# Side-chain swaps in a minibinder against EutQ

The target is the ethanolamine utilization protein EutQ from Alphaproteobacteria.

Target sequence: MTSTEKTPPRVARFADLSFAPRFAYPEMCEVTEVAGLADRSELAGGFARFRAAEIPWQVRYDELILVLEGQFSVETPEGVLSAGPRDTIWLPAGTPVTYRAEDALVFYSLQPASWASAEGEA

Starting binder sequence: SPERERLIRVITYSEEMLAEHEDSPNIEEARKKFREILEDYVNDGESSVDDLQFKLMIFLHKEFGV

Folding the sequences together gives this model.
Amino acid sequence: MTSTEKTPPRVARFADLSFAPRFAYPEMCEVTEVAGLADRSELAGGFARFRAAEIPWQVRYDELILVLEGQFSVETPEGVLSAGPRDTIWLPAGTPVTYRAEDALVFYSLQPASWASAEGEA
Amino acid sequence: SPERERLIRVITYSEEMLAEHEDSPNIEEARKKFREILEDYVNDGESSVDDLQFKLMIFLHKEFGV
Repeated sequence: MTSTEKTPPRVARFADLSFAPRFAYPEMCEVTEVAGLADRSELAGGFARFRAAEIPWQVRYDELILVLEGQFSVETPEGVLSAGPRDTIWLPAGTPVTYRAEDALVFYSLQPASWASAEGEA
Repeated sequence: SPERERLIRVITYSEEMLAEHEDSPNIEEARKKFREILEDYVNDGESSVDDLQFKLMIFLHKEFGV
């Protein structure tokens, strides 16, 4: 009917999720978004699996990261943020980072979900 | 240098993704965007290696969902 409405509430069952490459480092990071721009949501969230990872990035959004499995580190200009299961990491938009992990599973949430639509438009 | 090595891998990955999607209806527009990103870097003496890398990573995300 209306294509602009948000999608209905739902459960994403972890066992049913399919991970796909992310960050141009397919051997190091795979993600599966469980909600985001396709739902017309203001925020996006999903799971990321890191394996022997060293990934430079600059976050283009405000981000919270919950560590679920393993150990996960974020190098920032302020220092290295190290986290284990149930720890959270806050990264404000614009933070230059290097993601590091040998084997970690995290849940991320970020806003705005539309961050990529604004990049490269100028 | 480690920065240059990272850039080279992102360029290579971009070329691989373009080749893998050769039959996509959008492929010519994606190739044009890829070329423009590289040309802008070459023509702008102030851009850093890291800036080019990040632009290519965003390009890959927008075009191929990676």

All structures and binding outcomes here are computational predictions, not measurements.

## D50F/Q53I/M57Q

In the starting binder, D50 has no lasting partner, Q53 grazes target P56, and M57 rests on target F23 and W57. Predicted affinity increases greatly, and this variant becomes the incumbent, the best design so far.

F50 covers target P56, Q58 and P96, and I53 settles against P56. Q57 keeps the W57 contact and hydrogen-bonds to the target backbone at F23 and P56. Burying prolines and satisfying backbone groups may both help.

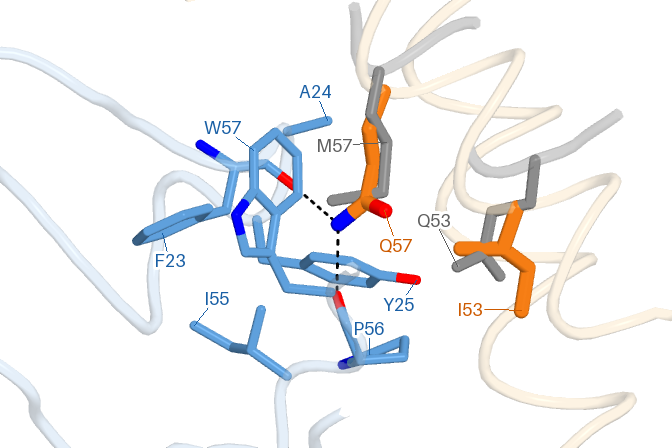
M57Q and Q53I near target F23, P56 and W57, with old side chains gray, new ones orange and target residues blue. Dashes in these pictures mark polar contacts in a single prediction; the text counts only contacts that most of the models share.

## V10I/D51Y/I53D/V66A

Binder V10 and V66 brush the target's P21–Y25 loop, D51 hydrogen-bonds to target Q58, and I53 lies against target P56. The variant scores far below the incumbent, with no reliable pose predicted. Placing a charge against the nonpolar proline is one plausible cost.

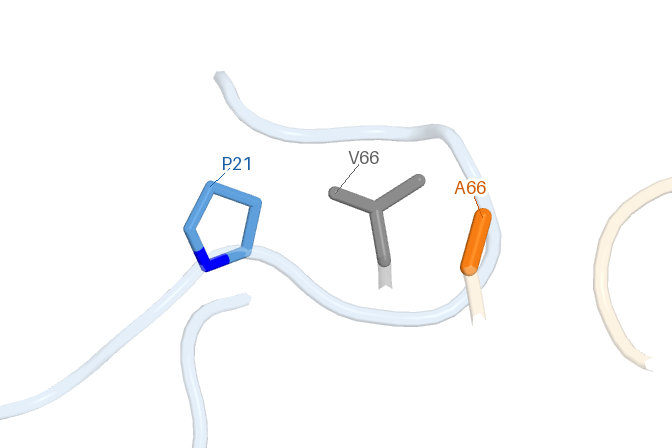
V66A beside target P21.

## V10W/D51H/F54D

Binder V10 skims target A24 and Y25, D51 bonds to target Q58, and F54 covers target W57, Q58 and R60. This variant comes out far behind in the prediction, and its placement is uncertain. Aspartate may suit the tryptophan surface poorly, or W10 may be too bulky.

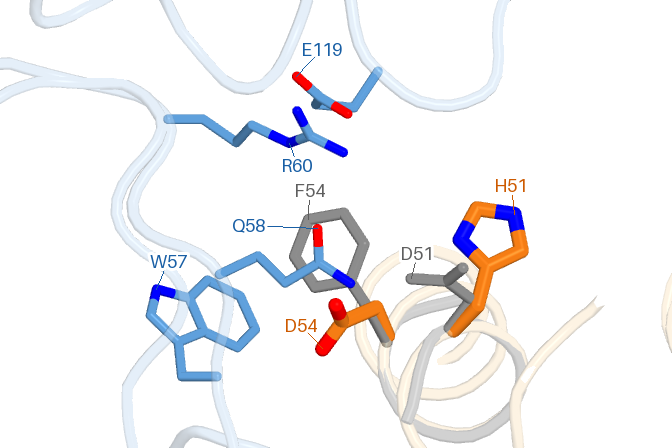
F54D and D51H, overlaid on the incumbent's pose, with target W57, Q58, R60 and E119.

## R9L/I58S/V66K

Binder R9 leans on target Y25, I58 meets target W115 and E119, and V66 lightly touches the P21–A24 stretch. Predicted affinity decreases sharply. No dependable complex emerges, so lost nonpolar coverage at binder position 58 is only a possible explanation.

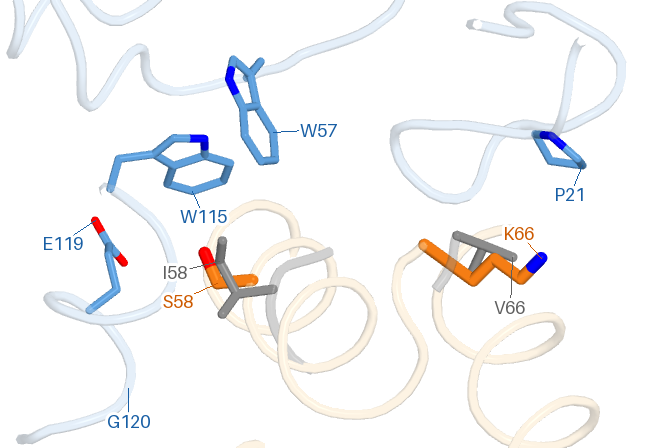
V66K and I58S near target P21, W57, W115 and E119.

## R9H/V10L/Q57E

Binder R9 and V10 face target Y25, while Q57 bonds to the target backbone at F23 and P56. The variant underperforms badly in silico.

The pose shifts. H9 bonds to the backbone of target A24 and E57 forms a salt bridge with target R60, but Q57's backbone bonds vanish, as do binder R6's links to target Y25 and E54. Glutamate lacks glutamine's hydrogen-bond donor, which probably matters here.

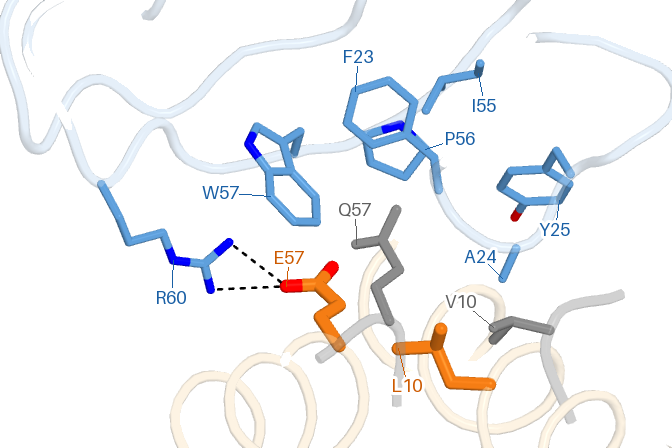
Q57E and V10L near target F23, A24, P56 and R60.

## R6H/V10N/K62L

Binder R6 forms a salt bridge with target E54 but sits near the like-charged target R100. V10 grazes target A24 and Y25, and K62 bonds to the backbone of target E119. The modelled interaction gets stronger, and all three swaps are carried forward.

H6 hydrogen-bonds to target Y25 and E54, N10 also bonds to Y25, and L62 just reaches target G120. Binder R9 gains a bond to the A24 backbone. The gain may reflect this polar network and reduced repulsion from R100.

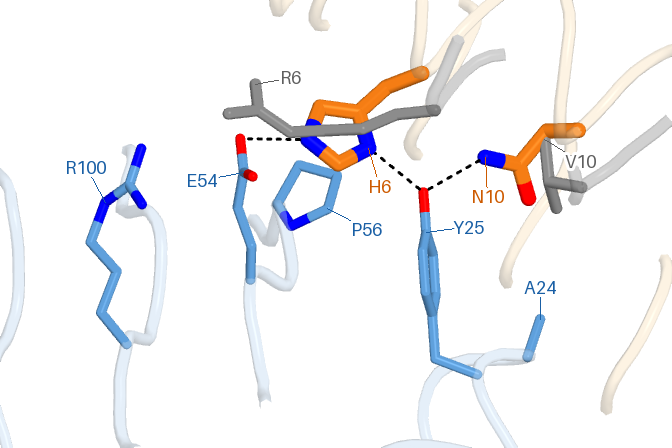
R6H and V10N among target Y25, E54, P56 and R100.

## P2K/R4E/F54T

Binder P2 skims target E54, R4 has no regular partner, and F54 spans target W57, Q58, R60 and E119. Predicted affinity is essentially unchanged, so the incumbent stays.

K2 forms a salt bridge with E54, while T54 retains only W57 and Q58. Either the effects cancel or the aromatic ring is dispensable.

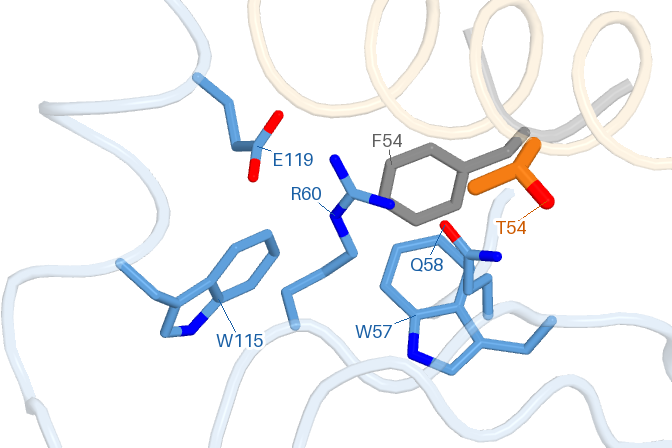
F54T facing target W57, Q58, R60 and E119.

## Y13F/I53V/I58V

Binder Y13 rests on target A24 and P26, I53 on P56, and I58 on W57, W115 and E119. Although each swap is conservative, the variant falls far behind in the prediction.

F13 keeps the tyrosine's contacts, but V53 loses P56 and V58 loses both tryptophans. Binder H6 also lets go of target E54. The valines appear too short to fill their sites.

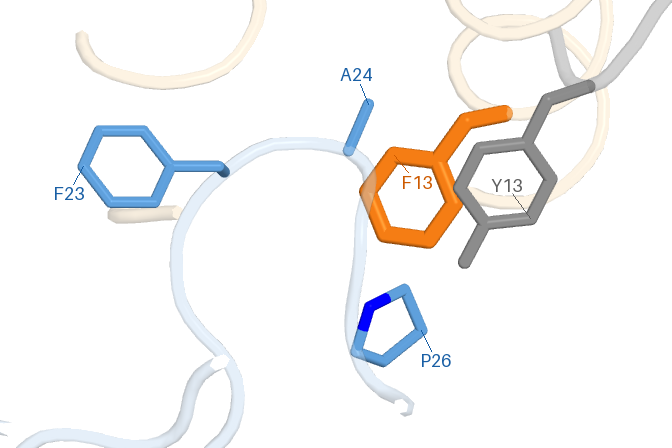
Y13F beside target F23, A24 and P26.

## F50V/F54Q/I58K

Binder F50 covers target P56 and P96, and joins F54 and I58 around target W57. The modelled interaction gets much weaker, leaving no trustworthy pose. Shrinking one hydrophobic side chain and making its neighbors polar probably strips too much from this face.

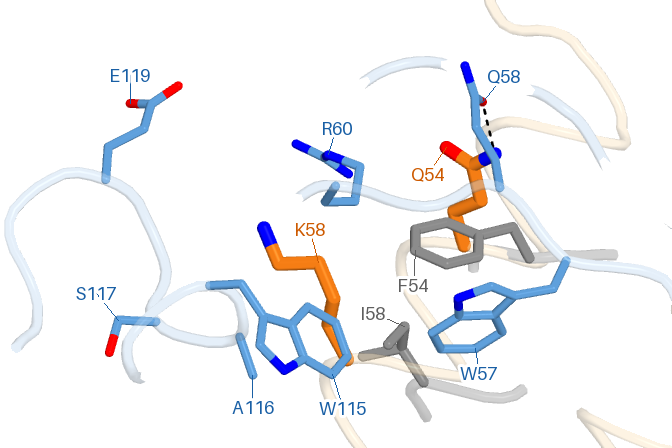
F54Q and I58K near target W57, Q58, W115 and E119.

## F54L/Q57L/V66S

Binder F54 reaches from target W57 to E119, Q57 bonds to the F23 and P56 backbone, and V66 touches target A24. The variant scores well below the incumbent.

L54 keeps W57 and Q58, and S66 makes a backbone-mediated bond with target R22. L57 still contacts F23, A24 and W57 but has no side-chain hydrogen bonds, suggesting that nonpolar contact alone is insufficient there.

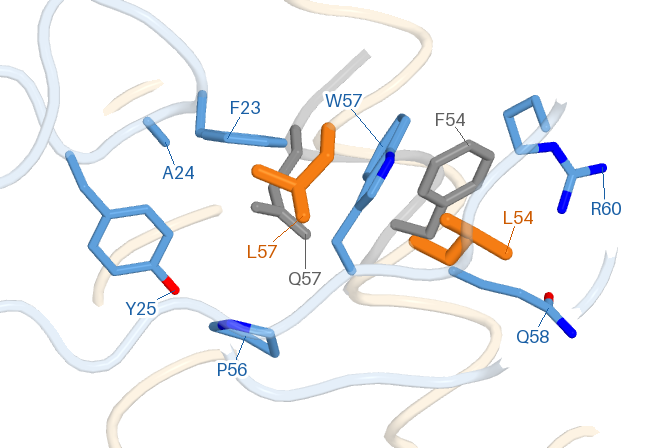
Q57L and F54L near target F23, P56, W57 and Q58.

## F54K/I58L/H61F

Binder F54 and I58 share target W57, I58 also meets W115, and H61 brushes target R22. Predicted affinity decreases.

F61 gains packing against target R22, W115 and A116, but neither K54 nor L58 touches W57. Uncovering that ring may outweigh the gain.

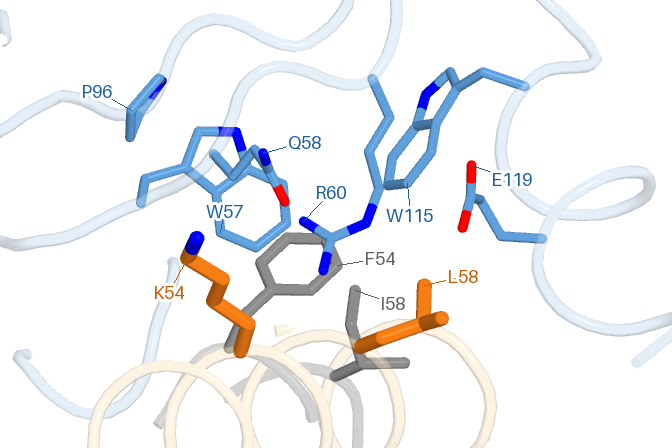
F54K and I58L near target W57, Q58, W115 and E119.

## D51V/I53L/F54L/Q57E

Binder D51 bonds to target Q58, I53 meets P56, F54 covers W57 through R60, and Q57 holds the F23 and P56 backbone. This variant underperforms by a wide margin in silico.

V51 and L53 disengage, and L54 keeps only target R60. E57 again trades backbone bonds for an R60 salt bridge, while binder H6 and N10 lose their bonds to target E54 and Y25, respectively. The salt bridge seems poor compensation.

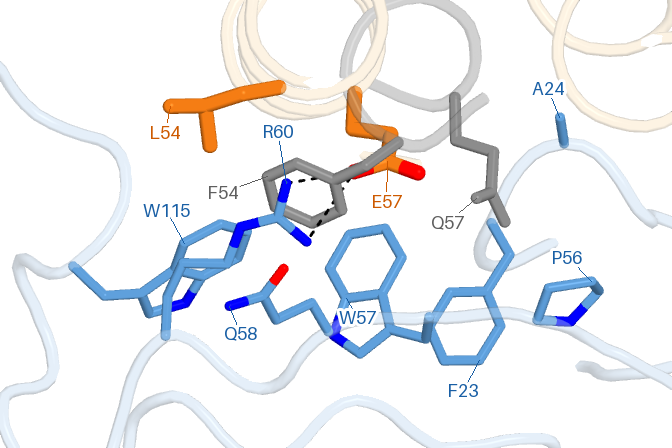
Q57E and F54L near target F23, P56, W57 and R60.

## K33R/I37L/V42K/F54T

Binder K33, I37 and V42 lie on helix 2, off the interface, while F54 touches target W57, Q58, R60 and E119. The variant comes out ahead in the prediction and becomes the incumbent.

T54 retains W57 and Q58, and binder Q57 gains a bond to the backbone of target A24. The helix 2 residues still make no lasting target contact. Since F54T also appeared in a neutral variant, the contacts do not fully explain the gain.

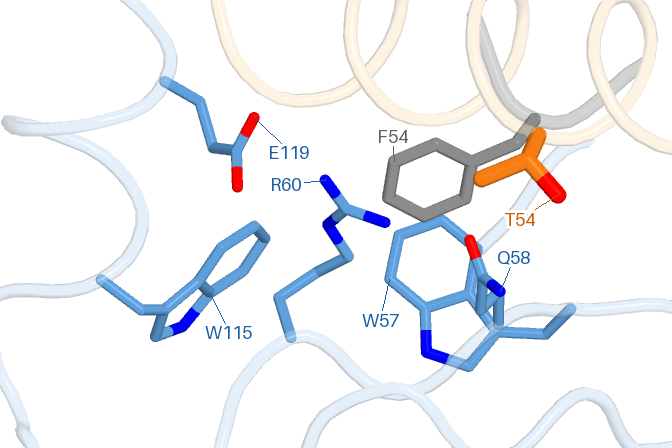
F54T beside target W57, Q58, R60 and W115.

## H6R/S47K/T54F

Binder H6 bonds to target Y25 and E54, S47 is out of contact, and T54 sits against target W57 and Q58. Predicted affinity drops steeply.

R6 regains its E54 salt bridge but loses Y25 and again approaches target R100, while F54 adds no partners. Binder N10 loses its Y25 bond, and Q57's bond moves from target A24 to F23. Disruption around Y25 is a likely contributor.

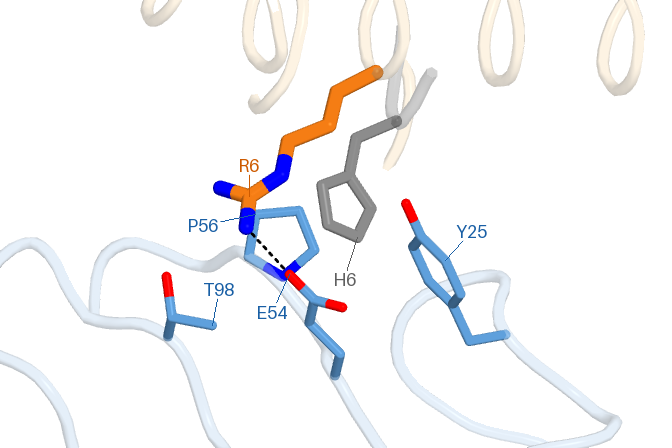
H6R near target Y25, E54 and P56.

## R9K/Y13K/L62I

Binder R9 touches target Y25, bonds to the A24 backbone and pairs with E27. Y13 covers target A24 and P26, and L62 meets A116, E119 and G120. The modelled interaction weakens greatly.

K9 keeps the salt bridge but not the backbone bond, K13 loses P26, and I62 retains only E119. Lysine seems to replace neither arginine's branched donor group nor tyrosine's flat ring.

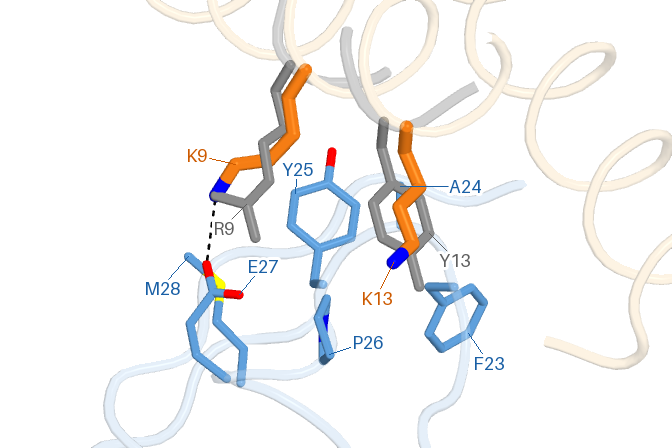
R9K and Y13K along the target loop from F23 to M28.

## P2E/F50L/L62I

Binder P2 grazes target E54, F50 covers target P56, W57, Q58 and P96, and L62 lies against the target's last helix. The variant scores level with the incumbent, which is retained.

L50 preserves the phenylalanine's partners, suggesting that aromaticity is optional. E2 pairs with target R100 but nears the acidic E54 and E75, and I62 only skims G120. Small gains and losses may cancel.

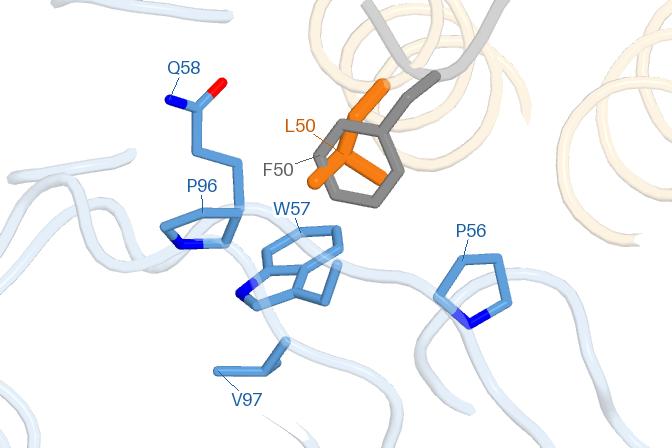
F50L against target P56, W57, Q58 and P96.

## The resulting design

The best design overall is the K33R/I37L/V42K/F54T variant, which also carries D50F/Q53I/M57Q and R6H/V10N/K62L. Its predicted affinity is far above that of the starting binder, and its interface is confidently modelled.

Final binder sequence: SPEREHLIRNITYSEEMLAEHEDSPNIEEARKRFRELLEDYKNDGESSVFDLITKLQIFLHLEFGV

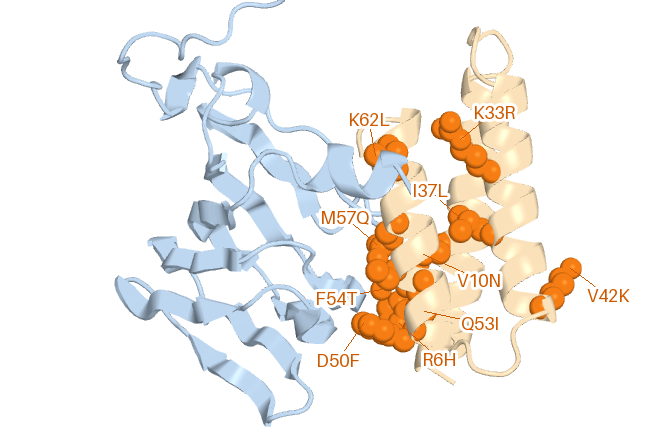
The final complex, with the target pale blue, the binder pale orange and side chains that differ from the start as orange spheres.

## What EutQ wants from a binder

Because swaps came in groups, these preferences are inferred. On binder helix 3, the predictions favor a sizeable hydrophobe at position 50 (phenylalanine or leucine) and isoleucine at 53 and 58, covering target P56, P96 and W57. Between them, glutamine at 57 supplies hydrogen bonds to the target backbone. Threonine suffices at 54.

On helix 1, they favor H6 and N10 bonding to target Y25, with H6 also reaching E54. R9 engages target A24 and E27, and the ring of Y13 covers A24 and P26.

The predictions disfavor variants that shorten or add charge to binder positions 53 and 58, replace Q57 with glutamate or leucine, or trade hydrogen bonds around target A24 and Y25 for salt bridges alone.